# A nanobody against an HTH arsR-type domain-containing protein from Actinomycetes

## The problem at this site

The target is an HTH arsR-type domain-containing protein from Actinomycetes; the chain used here may be one domain of it. Proteins of the ArsR family are typically DNA-binding transcriptional regulators.

The site poses a mixed chemical problem. Its strands offer a tryptophan, a histidine and a leucine, which invite flat or greasy side chains. Around them lie glutamates and arginines, so a charge that suits one spot can be repelled at the next. A binder has to cover the nonpolar surface and also match the charges at its edges.

All structures and outcomes described here were computed, and none has been tested at the bench. Residues are numbered sequentially along each chain, not by an antibody numbering scheme.

Target sequence: MDAARLAQILSALGSEPRLRIIASLETESTHVSELARRLGMSRPLLYQHLNRLEAARLIESGLEQLGESRVRKHYWVAPFQLEITPDHIVRLINQE

Starting nanobody: EVQLVESGGGLVQAGGSLRLSCVASGIRISIKKFAWYRQPPGNERDWVATIYARQIYIADSVKGRFTVSRDNAKNTLYLQMNSLEPEDTATYYCWDADVPIWGQGTLVTVSS

Modelled complex:
Amino acid sequence: MDAARLAQILSALGSEPRLRIIASLETESTHVSELARRLGMSRPLLYQHLNRLEAARLIESGLEQLGESRVRKHYWVAPFQLEITPDHIVRLINQE
Amino acid sequence: EVQLVESGGGLVQAGGSLRLSCVASGIRISIKKFAWYRQPPGNERDWVATIYARQIYIADSVKGRFTVSRDNAKNTLYLQMNSLEPEDTATYYCWDADVPIWGQGTLVTVSS
Repeated sequence: MDAARLAQILSALGSEPRLRIIASLETESTHVSELARRLGMSRPLLYQHLNRLEAARLIESGLEQLGESRVRKHYWVAPFQLEITPDHIVRLINQE
Repeated sequence: EVQLVESGGGLVQAGGSLRLSCVASGIRISIKKFAWYRQPPGNERDWVATIYARQIYIADSVKGRFTVSRDNAKNTLYLQMNSLEPEDTATYYCWDADVPIWGQGTLVTVSS
């Protein structure tokens, strides 16, 4: 991981709504309608947050088969672990 | 001591097939979530496939070519890779929800 990647992750995590989304999905992964209900969030706003989290590779998604012709997108948390200290930042910058 | 050990990588010609294995020791394979990731040379780790509960999810880039399965008796997760392409060259890692540390991975090299 480099400094640009860390900045991307922190930018995606730097939002209380996105932290709540991650916590809800880590507790139990689900699709957008259920997640919106859990969090009391409108679907358009939730899609914006999910797109930011997925672009940062903090969540992943795939199609779930519901019946013969119906699918929906299922979201789950990707594995990640961060250590944020001044020393870690120095190490990342010095790798560049 | 808990670990995941990937094996089955190697050099293969384009169009070929490989089956990767991921054996867990010191812990049972999670009943909830297993995944395969890959890291191409000089790039970030990319998601490949996931078994979540009883559902299987495959990344679009490998859909139709890769499949994932498990053998609970052997405590093993498998990745079957068919119709391999040079862009599939990467170190492949398995991941389990109950094992917090990445292993060394297994290198797959696809020659043209």

In the starting model, the binder's Y57, in CDR2, lay against the target's G62, L63, E64, H74 and W76. Framework residue W47 covered E60 and W76, while W95 in CDR3 and framework W102 sat on P79. Framework Y37 packed on E60 and P79 and hydrogen-bonded to E60. Two framework acids answered the target's arginines: E44 paired with R5 and R57, and D46 with R57. Y52, in CDR2, hydrogen-bonded to S29.

## CDR2 over the strands, and the CDR3 loop

Trial 1 combined Q55L and Y57F in CDR2 with P100K in CDR3. The Q55L/Y57F/P100K substitution was predicted to enhance affinity for the target by a large margin, and it became the best design so far. Q55 had made only slight contact with the target's E64, whereas L55 packed against it. F57 kept all of Y57's neighbors without the hydroxyl. P100 had grazed Q81; K100 formed a salt bridge with E26. That pairing of opposite charges may have helped, but the three mutations were not separated.

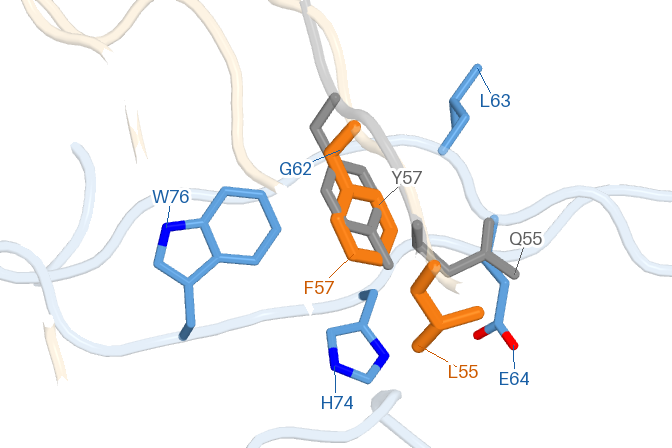
Y57F and Q55L beside target residues G62, L63, E64, H74 and W76, with the old side chains in gray, the new ones in orange and the target in blue. Here and below, any dashes link polar atoms that lie close in one sampled model; a bond that most other predictions lack is treated as absent in the text.

Trial 2 changed two CDR3 residues, A97N and V99A. Swapping in A97N/V99A was expected to leave the binder about as good as before, so neither mutation was carried forward. A97 and V99 had no lasting contact with the target. N97 gained only a light touch on V77, and A99 gained nothing. With so little changed at the interface, a similar prediction is unsurprising.

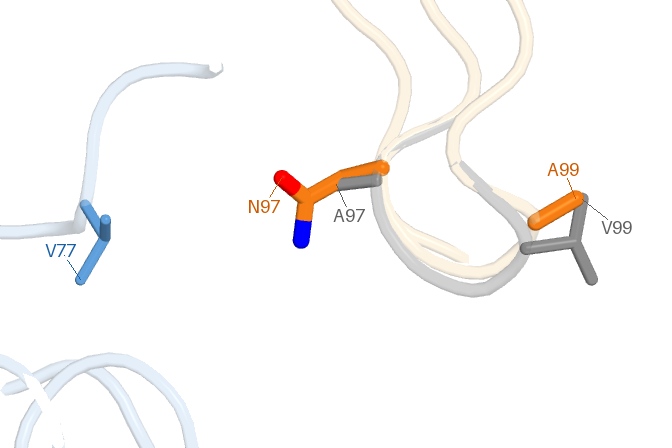
A97N and V99A in CDR3, with target residue V77.

## CDR1 and its neighbors in CDR2

Trial 3 joined R28T, I29F and K32N in CDR1 to Y52V in CDR2. The R28T/I29F/K32N/Y52V variant would presumably show predicted binding on par with the best design so far, which was kept. The three CDR1 positions did not meet the target before or after. Y52, by now only brushing S29, was replaced by a valine that did the same. T50 newly packed on W76, with no clear predicted benefit.

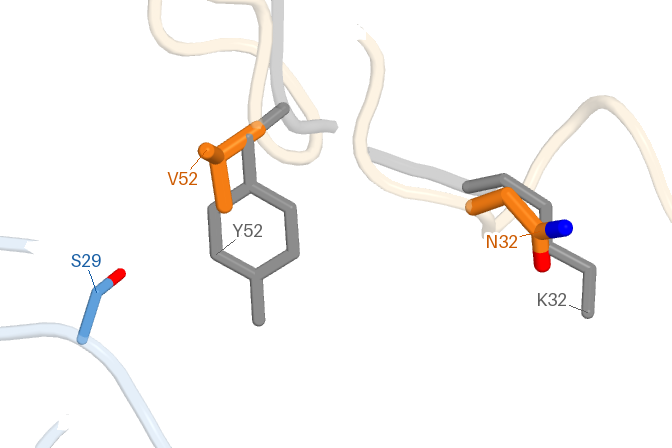
Y52V and K32N, with target residue S29.

Trial 4 tested R28T and K33L in CDR1 with I56T in CDR2. Binder with R28T/K33L/I56T: a weaker predicted hit than the best design so far, and not adopted. Positions 28 and 56 stayed clear of the target, and L33 still packed on W76 as K33 had. T50 gained packing on W76 and Y52 on H74, but D46 lost its salt bridge with R57. Losing that charge pair may have contributed to the decline.

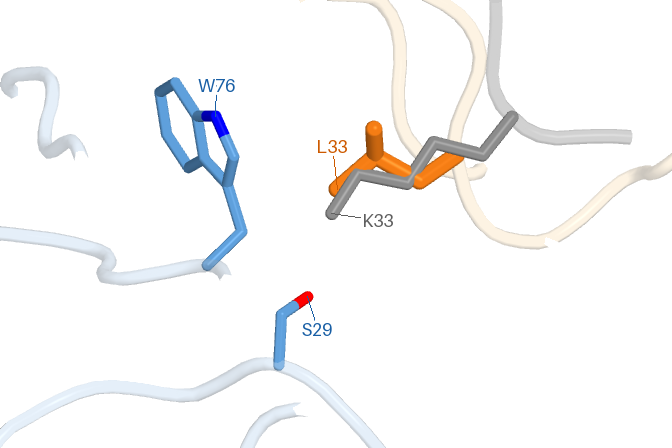
K33L in CDR1, with target residues S29 and W76.

Trial 5 paired Y52V with A97N. Bottom line on Y52V/A97N: predicted binding was about unchanged, and the earlier design stayed in place. V52 moved from brushing S29 to packing on W76, and N97 hydrogen-bonded to E26. K33 gained a hydrogen bond to the backbone of V77, and T50 packed on W76. The D46 salt bridge with R57 was lost here too, so its absence does not always bring a predicted penalty; the new contacts may have offset it.

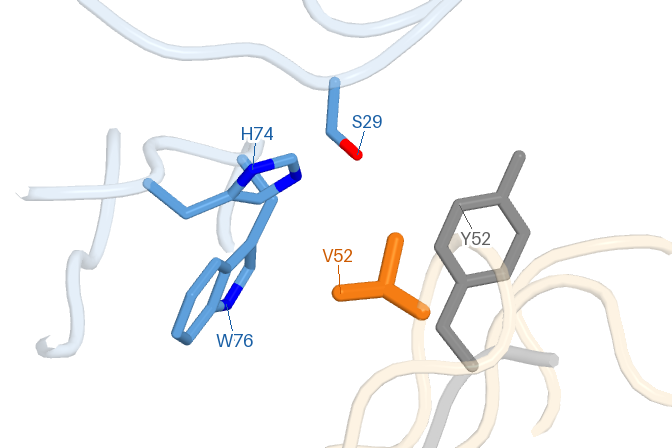
Y52V in CDR2, with target residues S29, H74 and W76.

## The aromatic contact at position 57

Trial 6 made three neighboring changes in CDR2: L55D, I56F and F57A. Judged against the best design so far, the L55D/I56F/F57A variant's predicted hold on the target was far looser, and it was dropped. The model could not place this binder reliably, so its new contacts cannot be read. Before the change, L55 packed on E64 and F57 covered the strands, while I56 had no steady contact. D55 would put a negative charge near the acidic E64, and A57 is much smaller than phenylalanine; either could have hurt.

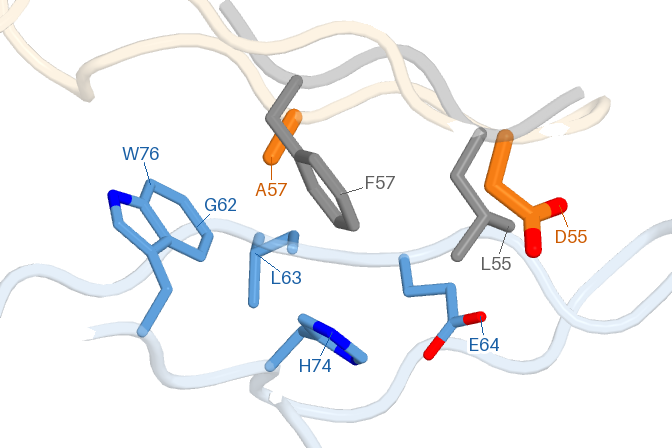
F57A and L55D, with target residues G62, L63, E64, H74 and W76.

Trial 7 combined K33W, Y52N, F57H and W95I. The K33W/Y52N/F57H/W95I substitution was predicted to reduce affinity for the target severely, and the best design so far remained. Again no dependable placement emerged. The mutations replaced K33 on W76, Y52 near S29, F57 on the strands and W95 on P79. Histidine is aromatic but more polar than phenylalanine, which may suit this largely nonpolar patch less well, though any of the four changes could share the blame.

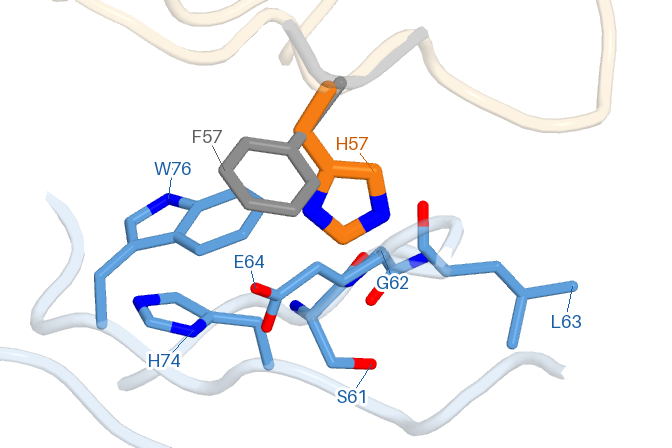
F57H, laid onto the earlier design's pose, with target residues S61, G62, L63, E64, H74 and W76.

Trial 8 brought together Y52H, L55N, F57V and K100Y. Swapping in Y52H/L55N/F57V/K100Y was expected to leave a far weaker binder, and nothing was carried forward. The model gave no trustworthy arrangement at the site. At stake were L55 on E64, F57 on the strands, the light Y52 contact with S29 and the salt bridge from K100 to E26. Tyrosine cannot replace lysine's positive charge, and valine lacks an aromatic ring; both losses are plausible causes.

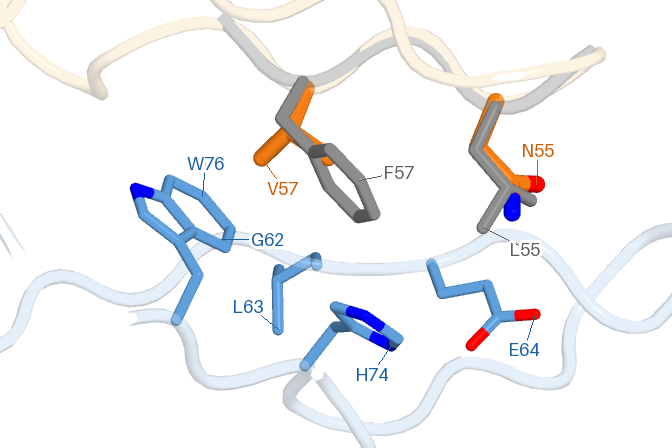
F57V and L55N, laid onto the earlier design's pose, with target residues G62, L63, E64, H74 and W76.

Trial 9 returned to K33L and I56T, this time with V99A. The K33L/I56T/V99A variant was predicted to show weaker binding than the best design so far, which was retained. L33 kept the packing on W76, and neither T56 nor A99 met the target steadily. T50 gained contact with W76 while D46 lost its bridge to R57. As in trial 4, the missing charge pair is a possible reason, not a proven one.

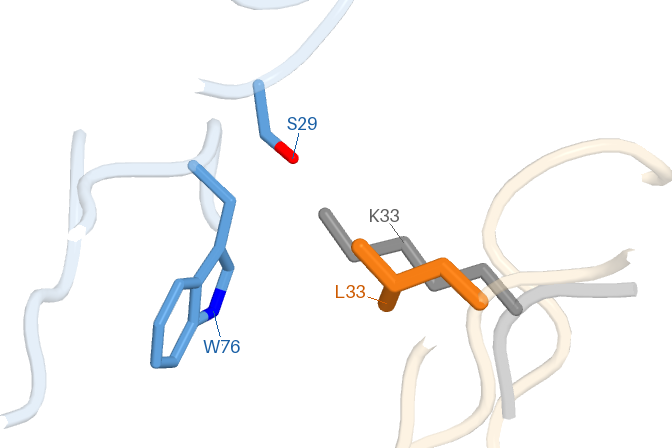
K33L in CDR1, with target residues S29 and W76.

Trial 10 set K33F and Y52S alongside F57I and W95L. Binder with K33F/Y52S/F57I/W95L: a far weaker predicted hit, left out of later designs. No reliable pose was available to show what the new side chains did. Isoleucine and leucine are nonpolar, but they lack the aromatic faces that F57 had offered the strands and W95 had offered P79. That may matter, although K33F and Y52S changed at the same time.

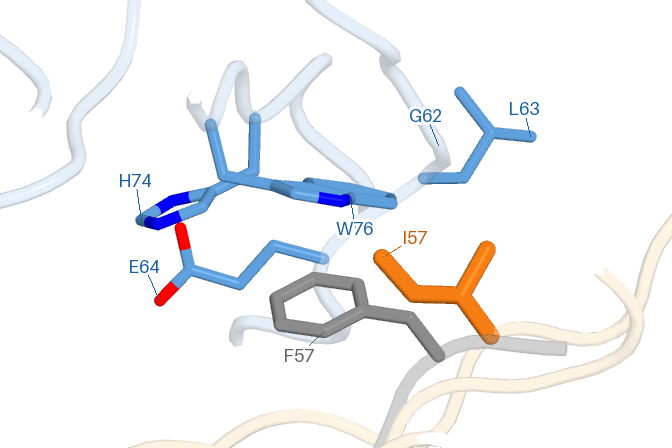
F57I in CDR2, with target residues G62, L63, E64, H74 and W76.

Trial 11 contained just K33L and F57T. Bottom line on K33L/F57T: much poorer predicted binding, with the previous design kept. The binder could not be positioned with confidence. Threonine is smaller and more polar than phenylalanine. K33L had also appeared in trials 4 and 9, where the predicted losses were less severe, which points toward F57T as a larger part of the problem without isolating it.

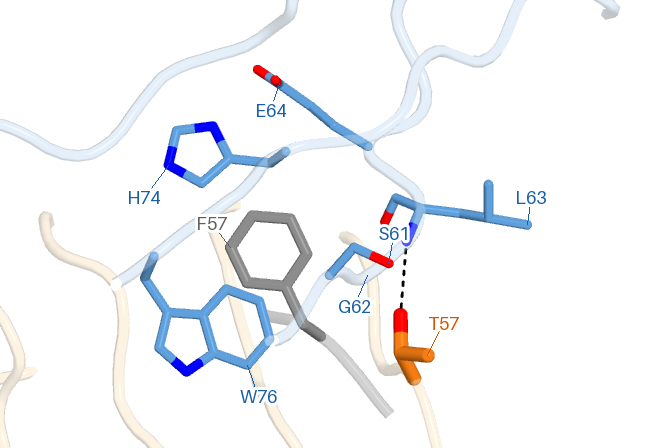
F57T in CDR2, with target residues S61, G62, L63, E64, H74 and W76.

## The CDR3 edge

Trial 12 left F57 alone and combined Y52W with W95L and K100P. Judged against the best design so far, the Y52W/W95L/K100P variant's predicted hold was far looser, and it was not retained. The model again failed to settle on a pose. W95 had packed on P79 and K100 had bridged to E26, whereas Y52 had made only a slight contact. Proline carries no charge to pair with E26, so that loss may have contributed, alongside the smaller, non-aromatic residue at 95.

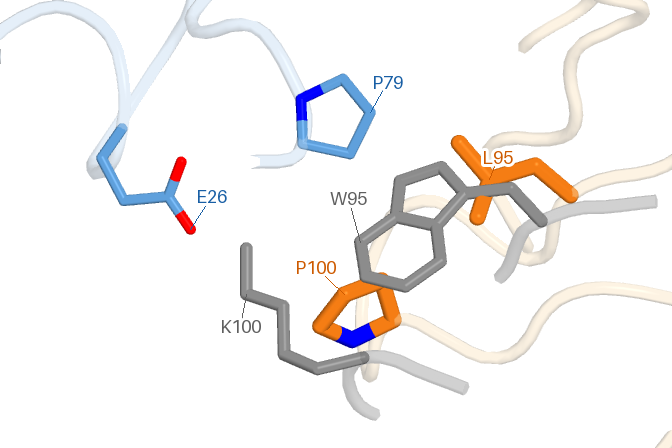
W95L and K100P in CDR3, with target residues E26 and P79.

## Positions around the contact surface

Trial 13 changed I31G and F34M in CDR1, A53G in CDR2 and A97N in CDR3. The I31G/F34M/A53G/A97N substitution was predicted to enhance affinity for the target, and all four mutations entered the best design so far. Positions 31, 34 and 53 had no steady target contact before or after, and N97 only skimmed V77. The contacts do not explain the gain. A97N had appeared in two roughly neutral combinations, so it is not an obvious sole cause.

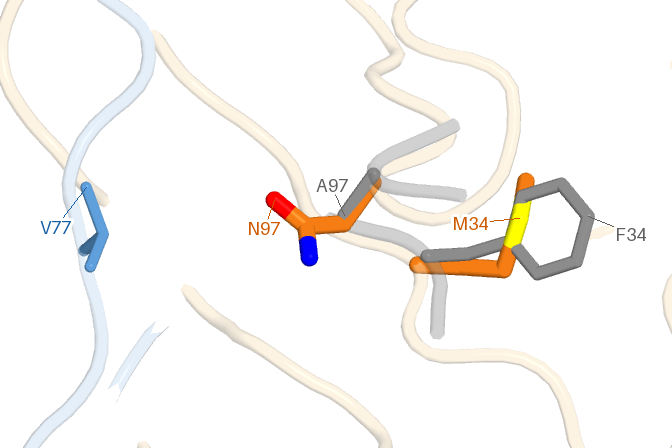
A97N and F34M, with target residue V77.

Trial 14 tried K33V, L55R and I56L. Swapping in K33V/L55R/I56L was expected to leave a weaker binder, so the trial 13 design stood. R55 still packed on E64 and added a salt bridge to it. V33 lost the slight contacts K33 had made with S29 and W76, while L56 touched L63 as lightly as I56 had. The new charge pair evidently did not make up for the combined changes, and the contacts alone do not say why.

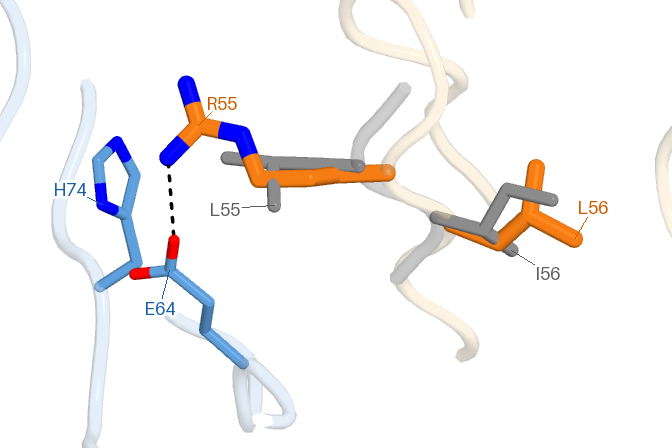
L55R and I56L in CDR2, with target residues E64 and H74.

Trial 15 combined K32D in CDR1 with T50L in CDR2. The K32D/T50L variant was predicted to show stronger binding than the best design so far, and it took that place. Position 32 remained out of contact. T50 had only grazed W76, whereas L50 packed on it; a larger nonpolar side chain plausibly suits the tryptophan. The model also brought D46 close to E60, a pairing of like charges that is normally unfavorable. K32D was never separated from T50L.

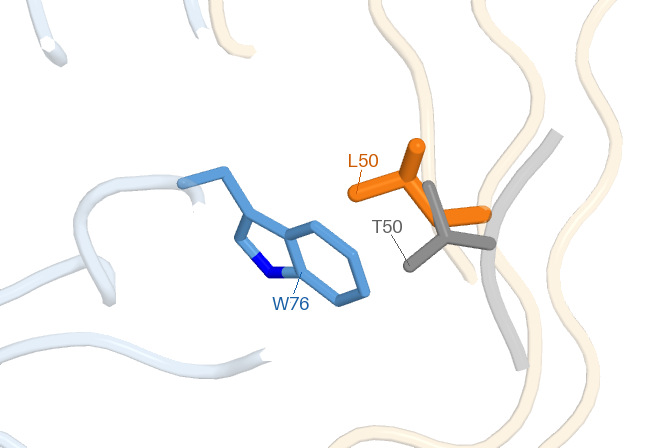
T50L in CDR2, with target residue W76.

Trial 16 paired K33L with F57G. Binder with K33L/F57G: a far weaker predicted hit, and the trial 15 design was kept. L33 packed on W76 but gave up K33's hydrogen bond to S29. G57 merely touched G62, having lost F57's contacts with L63, E64, H74 and W76. Y37 also lost its packing and hydrogen bond to E60. L55 reached H74, and the like-charge approach of D46 to E60 disappeared, yet neither rescued the prediction. Glycine has no side chain to fill the space, the likeliest reason.

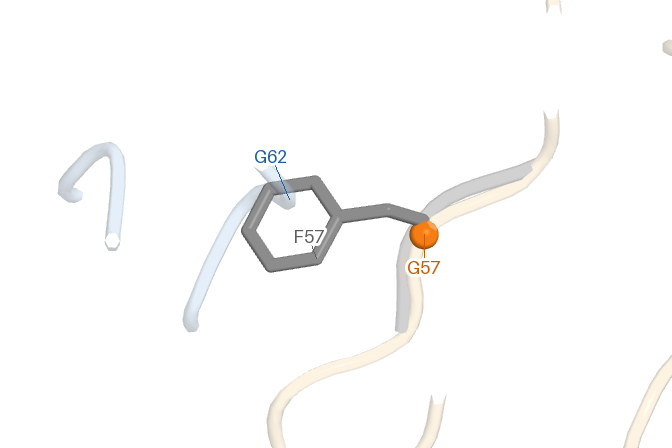
F57G, with the old binder laid onto the new pose, beside target residue G62.

## What this target wants from a binder

The overall best was the trial 15 design, predicted to bind far better than the start.

Final nanobody: EVQLVESGGGLVQAGGSLRLSCVASGIRISGDKMAWYRQPPGNERDWVALIYGRLIFIADSVKGRFTVSRDNAKNTLYLQMNSLEPEDTATYYCWDNDVKIWGQGTLVTVSS

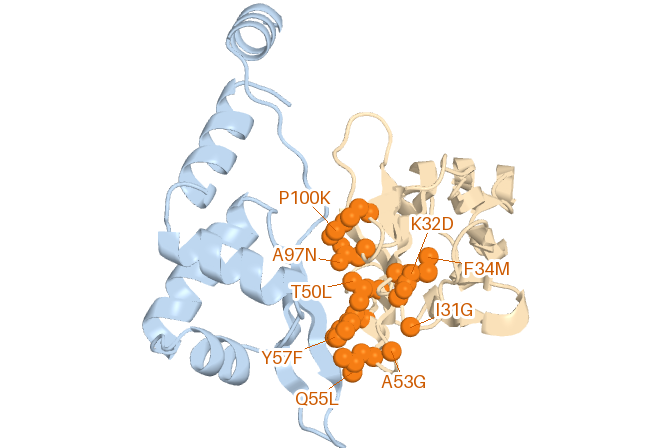
The whole final complex, with the target in pale blue, the binder in pale orange and the side chains that differ from the start as orange spheres.

The predictions favor an aromatic, mostly nonpolar residue at binder position 57, facing G62, L63, E64, H74 and W76. Phenylalanine served throughout the improved designs. Alanine, histidine, valine, isoleucine, threonine and glycine all appeared in much weaker predictions, though always with other mutations. Leucine at 50 adds nonpolar cover on W76, and leucine at 55 suits the edge by E64; aspartate, asparagine and arginine at 55 came only in combinations predicted to be weaker.

At the rim, charge matters. Lysine at 100 can pair with E26, while E44 and D46 answer the target's R5 and R57. D46 also lies near E60, a like-charge approach that the final design apparently tolerates. Tryptophan at 95 provides a broad surface for P79, and its replacements by isoleucine or leucine accompanied large predicted losses. Keeping lysine at 33 is the cautious choice, since every combination that changed it was predicted to be weaker. Position 52 tolerated valine. The gain from the changes at 31, 34, 53 and 97 remains unexplained, so they are better kept as a set than read as separate rules.